Side-chain changes in a nanobody against a plant C2 domain protein

A proline in the C-terminal tail of the target, a C2 domain-containing protein from Petrosaviidae, sat among side chains from both the framework and CDR3 of a nanobody. All structures here were computed, and every effect on binding was a prediction drawn from the modelled interface, not a measurement.

Target sequence: MDGLVGLLKVRVVRGYNLAYRDARGSDPYVVLRLGKQKLKTSVKKRSVNPIWHEELTLSITNPNVPIKLEVFDKDTFSRDDPMGDAEIEVEPLMEVLNMDPENMRNGTVIRSIRPSNRNCLADESQLCWKNGRFIQDVILRLKNVESGEIQLQLQWVQIPGSKK

Starting nanobody: EVQVVESGGGLVQPGGSLRLSCAASGFPFTDKFILLGWYRQAPGNQHERVAIILATGTTLYPDSVKGRFTISRDNAKNTGYLQMNSLKSEDTAVYYCATVRTDSGGITSDYWGQGTQVTVSS

Predicted starting complex, target first:
Amino acid sequence: MDGLVGLLKVRVVRGYNLAYRDARGSDPYVVLRLGKQKLKTSVKKRSVNPIWHEELTLSITNPNVPIKLEVFDKDTFSRDDPMGDAEIEVEPLMEVLNMDPENMRNGTVIRSIRPSNRNCLADESQLCWKNGRFIQDVILRLKNVESGEIQLQLQWVQIPGSKK
Amino acid sequence: EVQVVESGGGLVQPGGSLRLSCAASGFPFTDKFILLGWYRQAPGNQHERVAIILATGTTLYPDSVKGRFTISRDNAKNTGYLQMNSLKSEDTAVYYCATVRTDSGGITSDYWGQGTQVTVSS
Repeated sequence: MDGLVGLLKVRVVRGYNLAYRDARGSDPYVVLRLGKQKLKTSVKKRSVNPIWHEELTLSITNPNVPIKLEVFDKDTFSRDDPMGDAEIEVEPLMEVLNMDPENMRNGTVIRSIRPSNRNCLADESQLCWKNGRFIQDVILRLKNVESGEIQLQLQWVQIPGSKK
Repeated sequence: EVQVVESGGGLVQPGGSLRLSCAASGFPFTDKFILLGWYRQAPGNQHERVAIILATGTTLYPDSVKGRFTISRDNAKNTGYLQMNSLKSEDTAVYYCATVRTDSGGITSDYWGQGTQVTVSS
């Protein structure tokens, strides 16, 4: 395969305290970009605290390249207004995939990643073994905007290698 | 129960073409679908992934088949396809279709067919 390492399932859970682009709120949607891949959520009308619970799946060929997350306010007649952006790091999740889960209890926290000036985390992000899979909970603080956070959940999807 | 069944294999001369089909039953392809893949196994070898199509429509191939093989799917017929052109003796193998789905709890499962033989020989 063309360097395909696996798939990343990004559950876009909700936005919190997103920027206003209208007196009554905004019509936000989330865009994920990685290489030539561009995936979008639905638009949530007139909300600065949208709830999506939508899953977007990306193919991962180089886990060292972060995923770009952008938030836009939908506009009918011109380019959509930006409502901030952030990066999603894939590498931390990749680093735990070589661990043998055979002895892990459901809910085991494998790693915690703290907010820093080198990442976009708004809060501590935990990597867990949960329900037979590696899960990372993420809250991103949006940059280039006056306010807003995006809550995500990341799940690695391993591509089958052989018939079992 | 979810099942997939391959068909379309056979004997073909080098340079020829075949189209393999992967019929799914027990679920619609569009329901909780993650990917569809074609794999092959020659005697004494491990499985080799030869084509993947994602829910987004993105397709991926190894260099050994790139430009010769094309994966596709038809959601209305609940069927995936592998178009194999410019076949070589090295393509001789049993070809398997596999699909990956998720359940409502986020757990992924893979489902495999029993395979179809492709023989490229003069």

Numbering is sequential along each chain. The proline, target P160, lay against binder Y39, V100 and D110, and its backbone hydrogen-bonded to binder Y39 and R49. CDR2 met the target's N-terminal M1, L4 and L7, while the CDR3 backbone hydrogen-bonded to target R133 and Q155. Each candidate was made from the baseline, the best design up to that point, and compared with it.

1. T to I at position 108 was predicted to make little difference to binding. In CDR3, isoleucine packed against target V157, which threonine had only grazed, and binder I34 also settled onto V157. Binder G106 lost its backbone hydrogen bond to target Q155, perhaps cancelling the gain. The change was not kept.

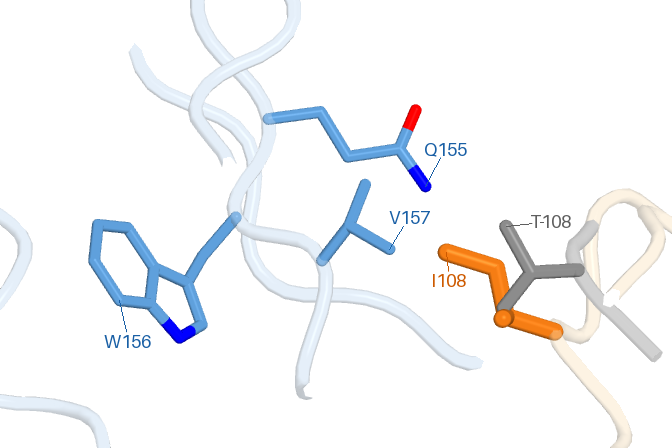
T to I at position 108 near target Q155 and V157, with the old side chain gray, the new one orange and target residues blue. Dashes in these pictures mark polar contacts in a single prediction; the text counts only contacts that most of the models share.

2. The binder carrying I to W at position 34 was computed to bind far less favorably than the baseline. This CDR1 isoleucine had lightly touched target L7 and V157. With tryptophan no reliable complex emerged, possibly because the bulky indole did not fit there.

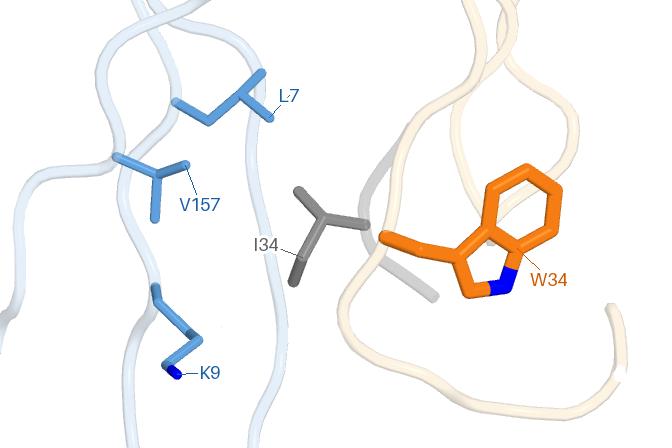
I to W at position 34, laid onto the baseline pose, with target L7, K9 and V157.

3. In the modelled complex, the variant with I to T at position 52 and I to L at position 107 had weaker predicted binding than the baseline. I52 in CDR2 had rested on target M1, and I107 in CDR3 had brushed target N131 and R133. The candidate's placement was uncertain, and neither change could be blamed alone.

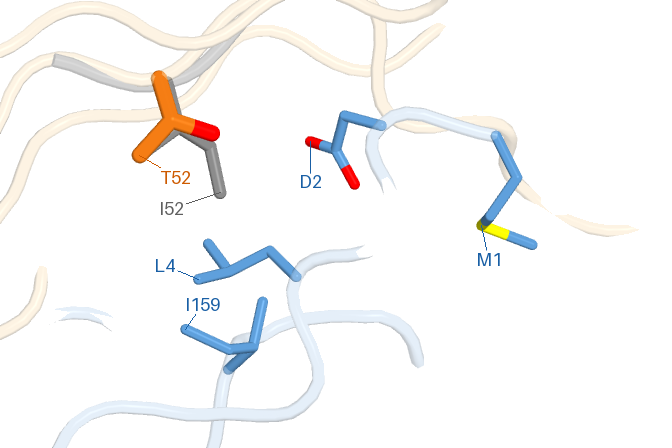
I to T at position 52, with target M1, L4 and I159.

4. L to Y at position 35 with I to W at position 107 was predicted to impair binding. L35 in CDR1 had packed against target I159, while binder I107 had made only slight contact. Both became larger aromatics, and without a dependable pose their effects could not be separated.

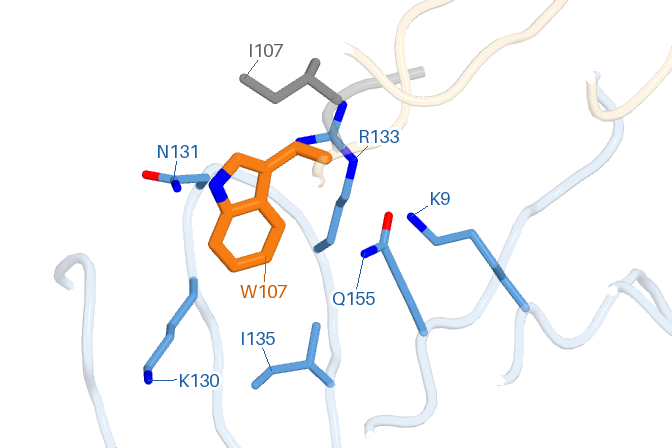
I to W at position 107, with target N131, R133 and Q155.

5. Computationally, the binder carrying L to Y at position 54 bound comparably to the baseline. The CDR2 leucine had lain on target L7, whereas tyrosine packed against target R21 and hydrogen-bonded to its backbone. The nanobody sat differently, so the tie did not show that tyrosine suited the original site. Leucine stayed.

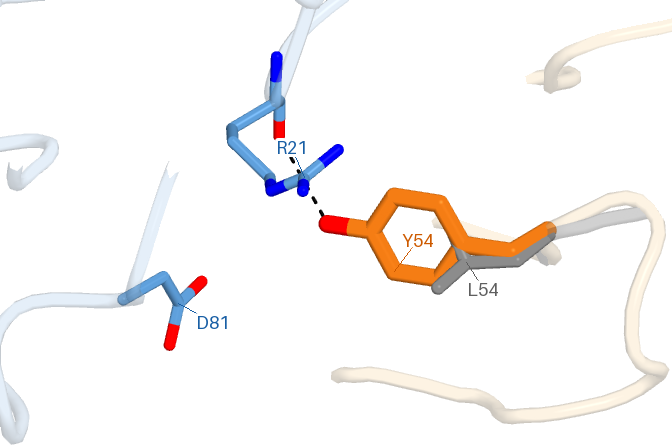
L to Y at position 54, with the old binder laid onto the new pose beside target R21 and D81.

6. In simulations, the variant with I to W at position 52 was predicted to bind less favorably than the baseline. Isoleucine had supplied a compact nonpolar partner for target M1. Tryptophan may have crowded that spot, although the pose was too uncertain to confirm this.

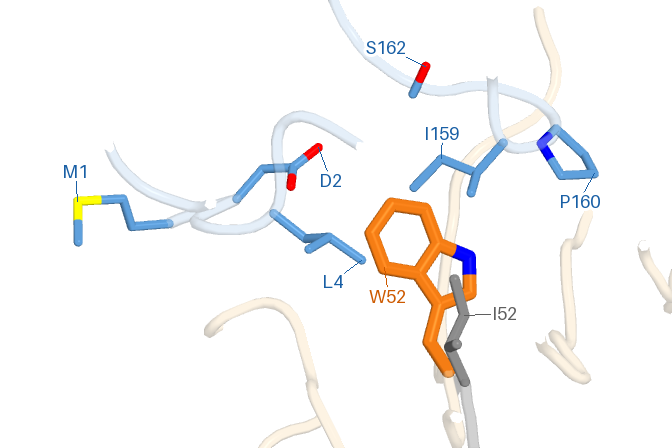
I to W at position 52, with target M1, I159 and P160.

7. L to Y at position 35, this time alone, was predicted to weaken binding. The tyrosine from candidate 4 thus appeared harmful even without its partner, and again no trustworthy pose was found. Its ring and hydroxyl may have fitted poorly where leucine met target I159.

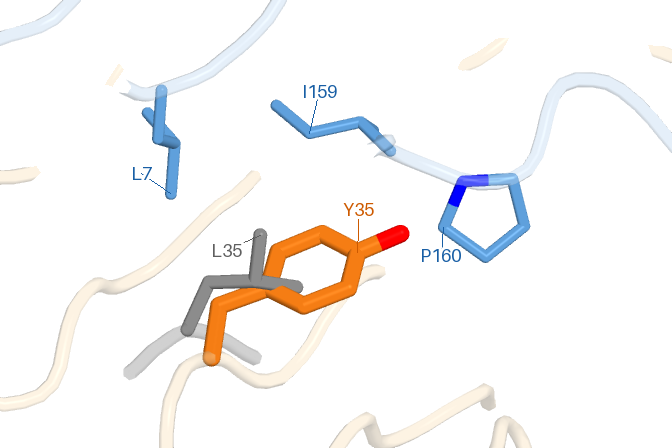
L to Y at position 35, with target L7, I159 and P160.

8. The binder carrying L to D at position 35 and D to Y at position 110 was computed to bind far less favorably than the baseline. The original residues had packed against target I159 and P160, respectively. A charge facing nonpolar I159 was a plausible cost, but the changes came together and the complex could not be placed reliably.

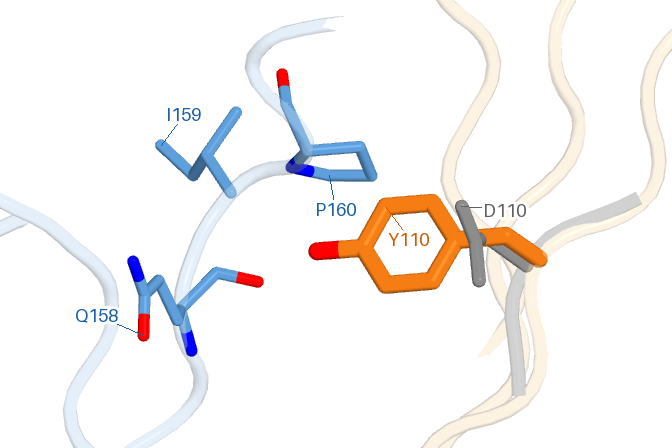
D to Y at position 110, laid onto the baseline pose, with target Q158, I159 and P160.

9. In the modelled complex, the variant with Y to M at position 61 and G to Y at position 106 bound about as well as the baseline. Position 61 in CDR2 remained marginal, while the new CDR3 tyrosine lay against target W129, G132 and R133 in place of glycine's backbone bond to Q155. Binder R49 traded packing on target I159 for a hydrogen bond to the L4 backbone, and binder K66 lost its salt bridge to target D2. Gains and losses seemed to balance, and neither change was kept.

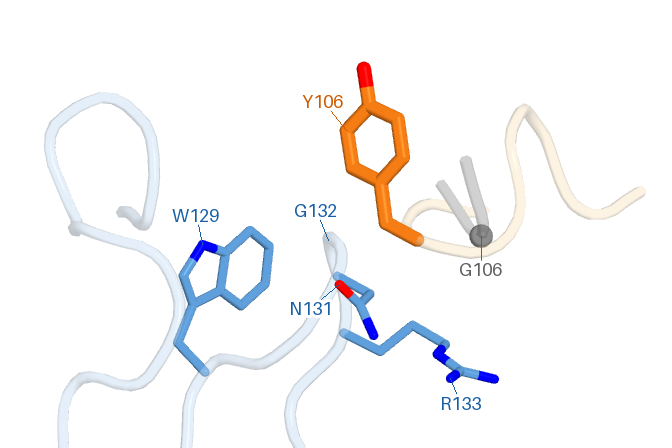
G to Y at position 106, with the old binder laid onto the new pose beside target W129, G132 and R133.

10. T to I at position 58 with L to E at position 60 left predicted binding about the same. In CDR2, neither residue at 58 held a steady contact, and glutamate at 60 met target L4 as leucine had, presumably through its methylene groups. The baseline stood.

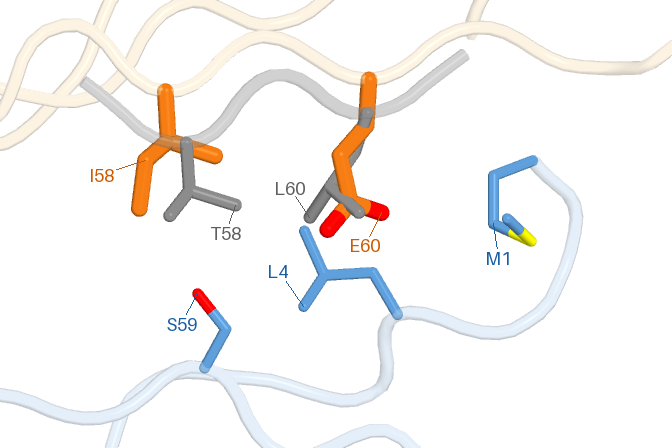
L to E at position 60 and T to I at position 58, with target M1, L4 and S59.

11. Computationally, the binder carrying L to I at position 60 and T to I at position 108 bound much like the baseline. I60 reached target D2 as well as L4, I108 packed against target Q155 and V157, and binder I34 closed onto V157. Binder L35 and I52, however, lost their contacts with target I159 and M1. Packing appeared to have been merely redistributed, and the pair was set aside.

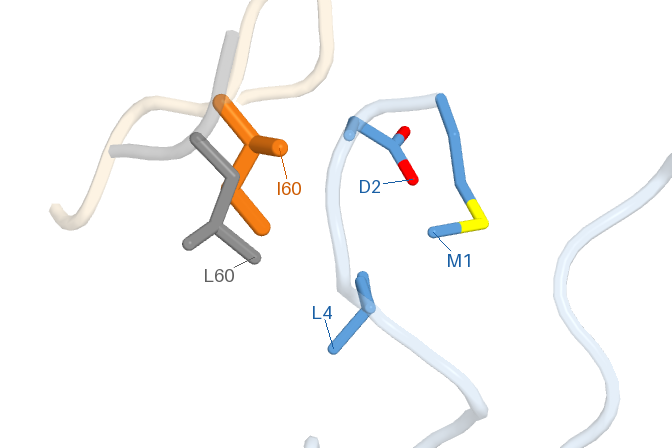
L to I at position 60, with target M1, D2 and L4.

12. In the modelled complex, the variant with T to M at position 56 and T to L at position 108 bound about as favorably as the baseline. The longer nonpolar side chains, in CDR2 and CDR3, turned glancing contacts with target L39 and V157 into packing, and binder I107 settled on target N131. Losing the salt bridge from binder K66 to target D2 may have offset this. The baseline was retained.

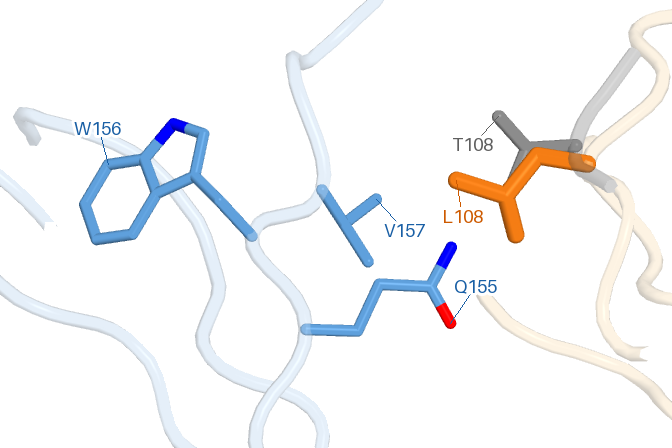
T to L at position 108, with target Q155, W156 and V157.

13. G to Q at position 105 with T to V at position 108 was predicted to improve binding. Glutamine preserved glycine's backbone hydrogen bond to target R133. Valine, shaped like threonine but with a methyl for the hydroxyl, packed against target V157, as did binder I34. Unlike in candidate 1, this nonpolar cluster formed without costing the bond to target Q155, a possible explanation, though neither change was tested alone. Both entered the baseline.

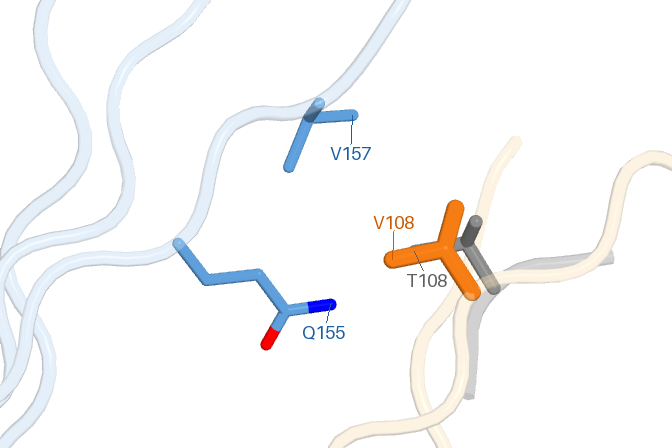
T to V at position 108, with target Q155 and V157.

14. The binder carrying Y to V at position 61 and D to W at position 110 was computed to bind less favorably than the new baseline. Valine only skimmed target D2, tryptophan covered target I159 as well as P160, and binder R49 and P62 gained contacts with D2. Yet binder I34 came away from target V157, and binder I52 from target M1 and I159. Those nonpolar losses may have outweighed the additions.

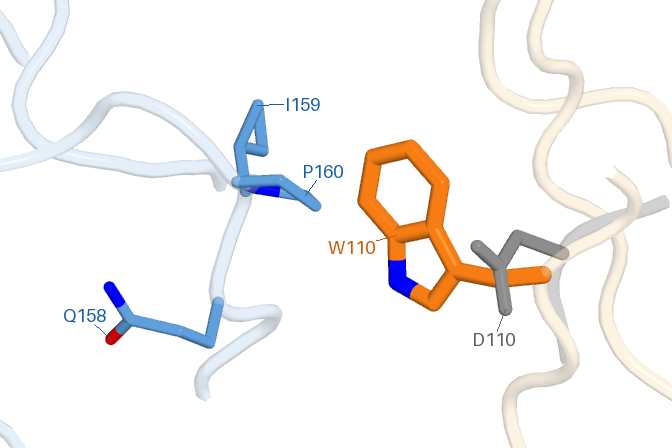
D to W at position 110, with target Q158, I159 and P160.

15. In simulations, the variant with I to F at position 52 and V to W at position 108 was predicted to bind far less favorably than the baseline. Isoleucine had contacted target M1 and I159, and valine target V157. No credible pose remained, suggesting that one or both rings were too large for these sites.

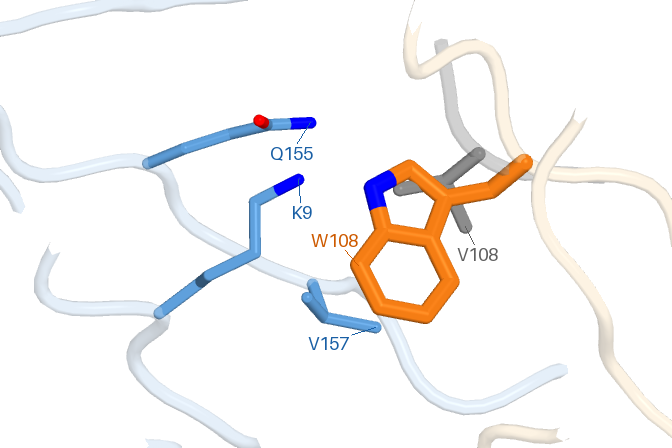
V to W at position 108, with target K9, Q155 and V157.

16. I to L at position 34 was predicted to strengthen binding. Leucine kept the packing against target V157, and binder T102 gained a hydrogen bond to target K9, although binder I52 left target I159. Moving the branch point without adding volume may have let CDR1 and CDR3 settle better on the target's strands. The change was carried forward.

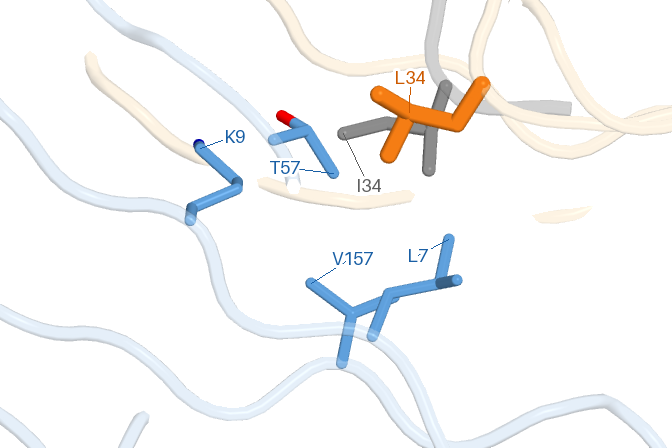
I to L at position 34, with target L7, K9 and V157.

17. The binder carrying L to F at position 60 was computed to bind more favorably than the baseline. Phenylalanine lay against target D2 and L4, as leucine by then did, while binder R49 lost its hydrogen bond to the target P160 backbone. These contacts did not explain the gain, though the ring may have covered the same patch more fully. F60 joined the baseline.

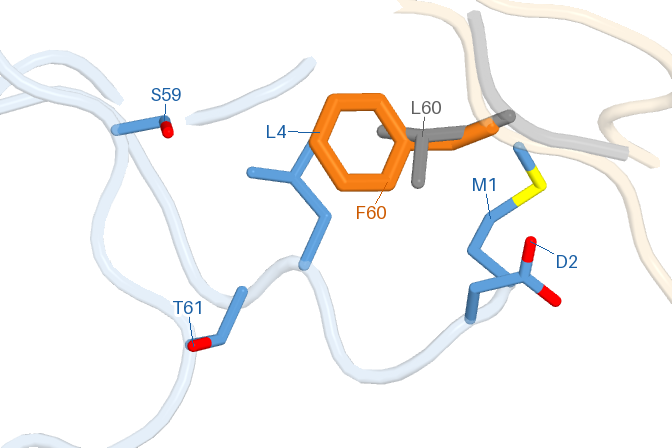
L to F at position 60, with target M1, D2 and L4.

18. In the modelled complex, the variant with Y to N at position 61 bound about as well as the baseline. Tyrosine had grazed target M1 and D2, and asparagine grazed only D2. Binder R49 gained a hydrogen bond to the target L4 backbone without evident benefit, and the change was not kept.

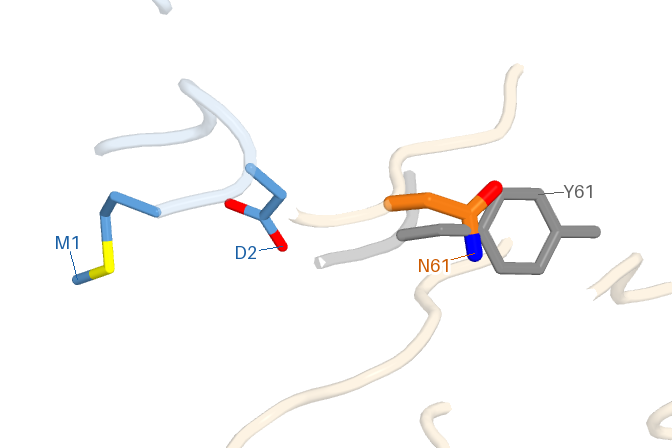
Y to N at position 61, with target M1 and D2.

The best design overall was candidate 17, which differed from the start by L34, F60, Q105 and V108. It was predicted to bind far better than the starting nanobody, with a confidently modelled interface.

Final nanobody: EVQVVESGGGLVQPGGSLRLSCAASGFPFTDKFLLLGWYRQAPGNQHERVAIILATGTTFYPDSVKGRFTISRDNAKNTGYLQMNSLKSEDTAVYYCATVRTDSQGIVSDYWGQGTQVTVSS

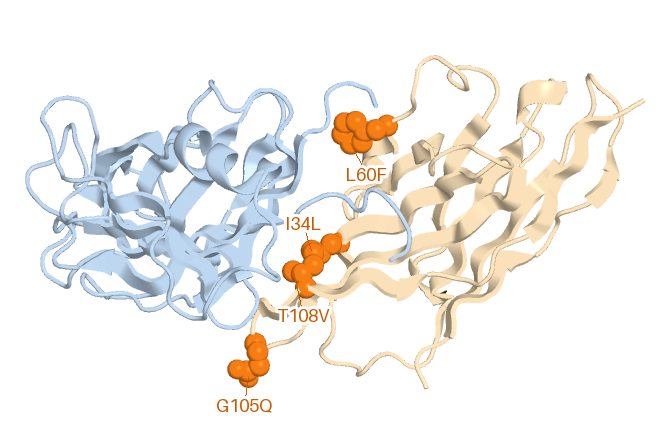
The whole final complex, with the target pale blue, the binder pale orange and side chains that differ from the start as orange spheres.

The predictions favored a binder that held both ends of the target chain and the strands beside them. Binder Y39, V100 and D110 surrounded target P160, with binder H47, W112 and G113 along target S162 and K163. At the N-terminus, binder R49, I52 and P62 met target M1, binder L54 met target L7, and binder K66 paired with target D2. Position 60 tolerated several side chains but did best with aromatic phenylalanine.

Over target V157, the predictions favored modest aliphatic side chains: leucine at 34 and valine at 108, the latter tested only alongside Q105. Hydrogen bonds from binder T102 to target K9, and from the backbone at 105 and 106 to target R133 and Q155, flanked that patch. The predictions disfavored large aromatics at 34, 35 and 52. Threonine at 52, aspartate at 35, tryptophan at 108 and aromatics at 110 were also suspect, though seen only in paired changes. Added contacts often brought no predicted benefit when existing ones were lost in exchange.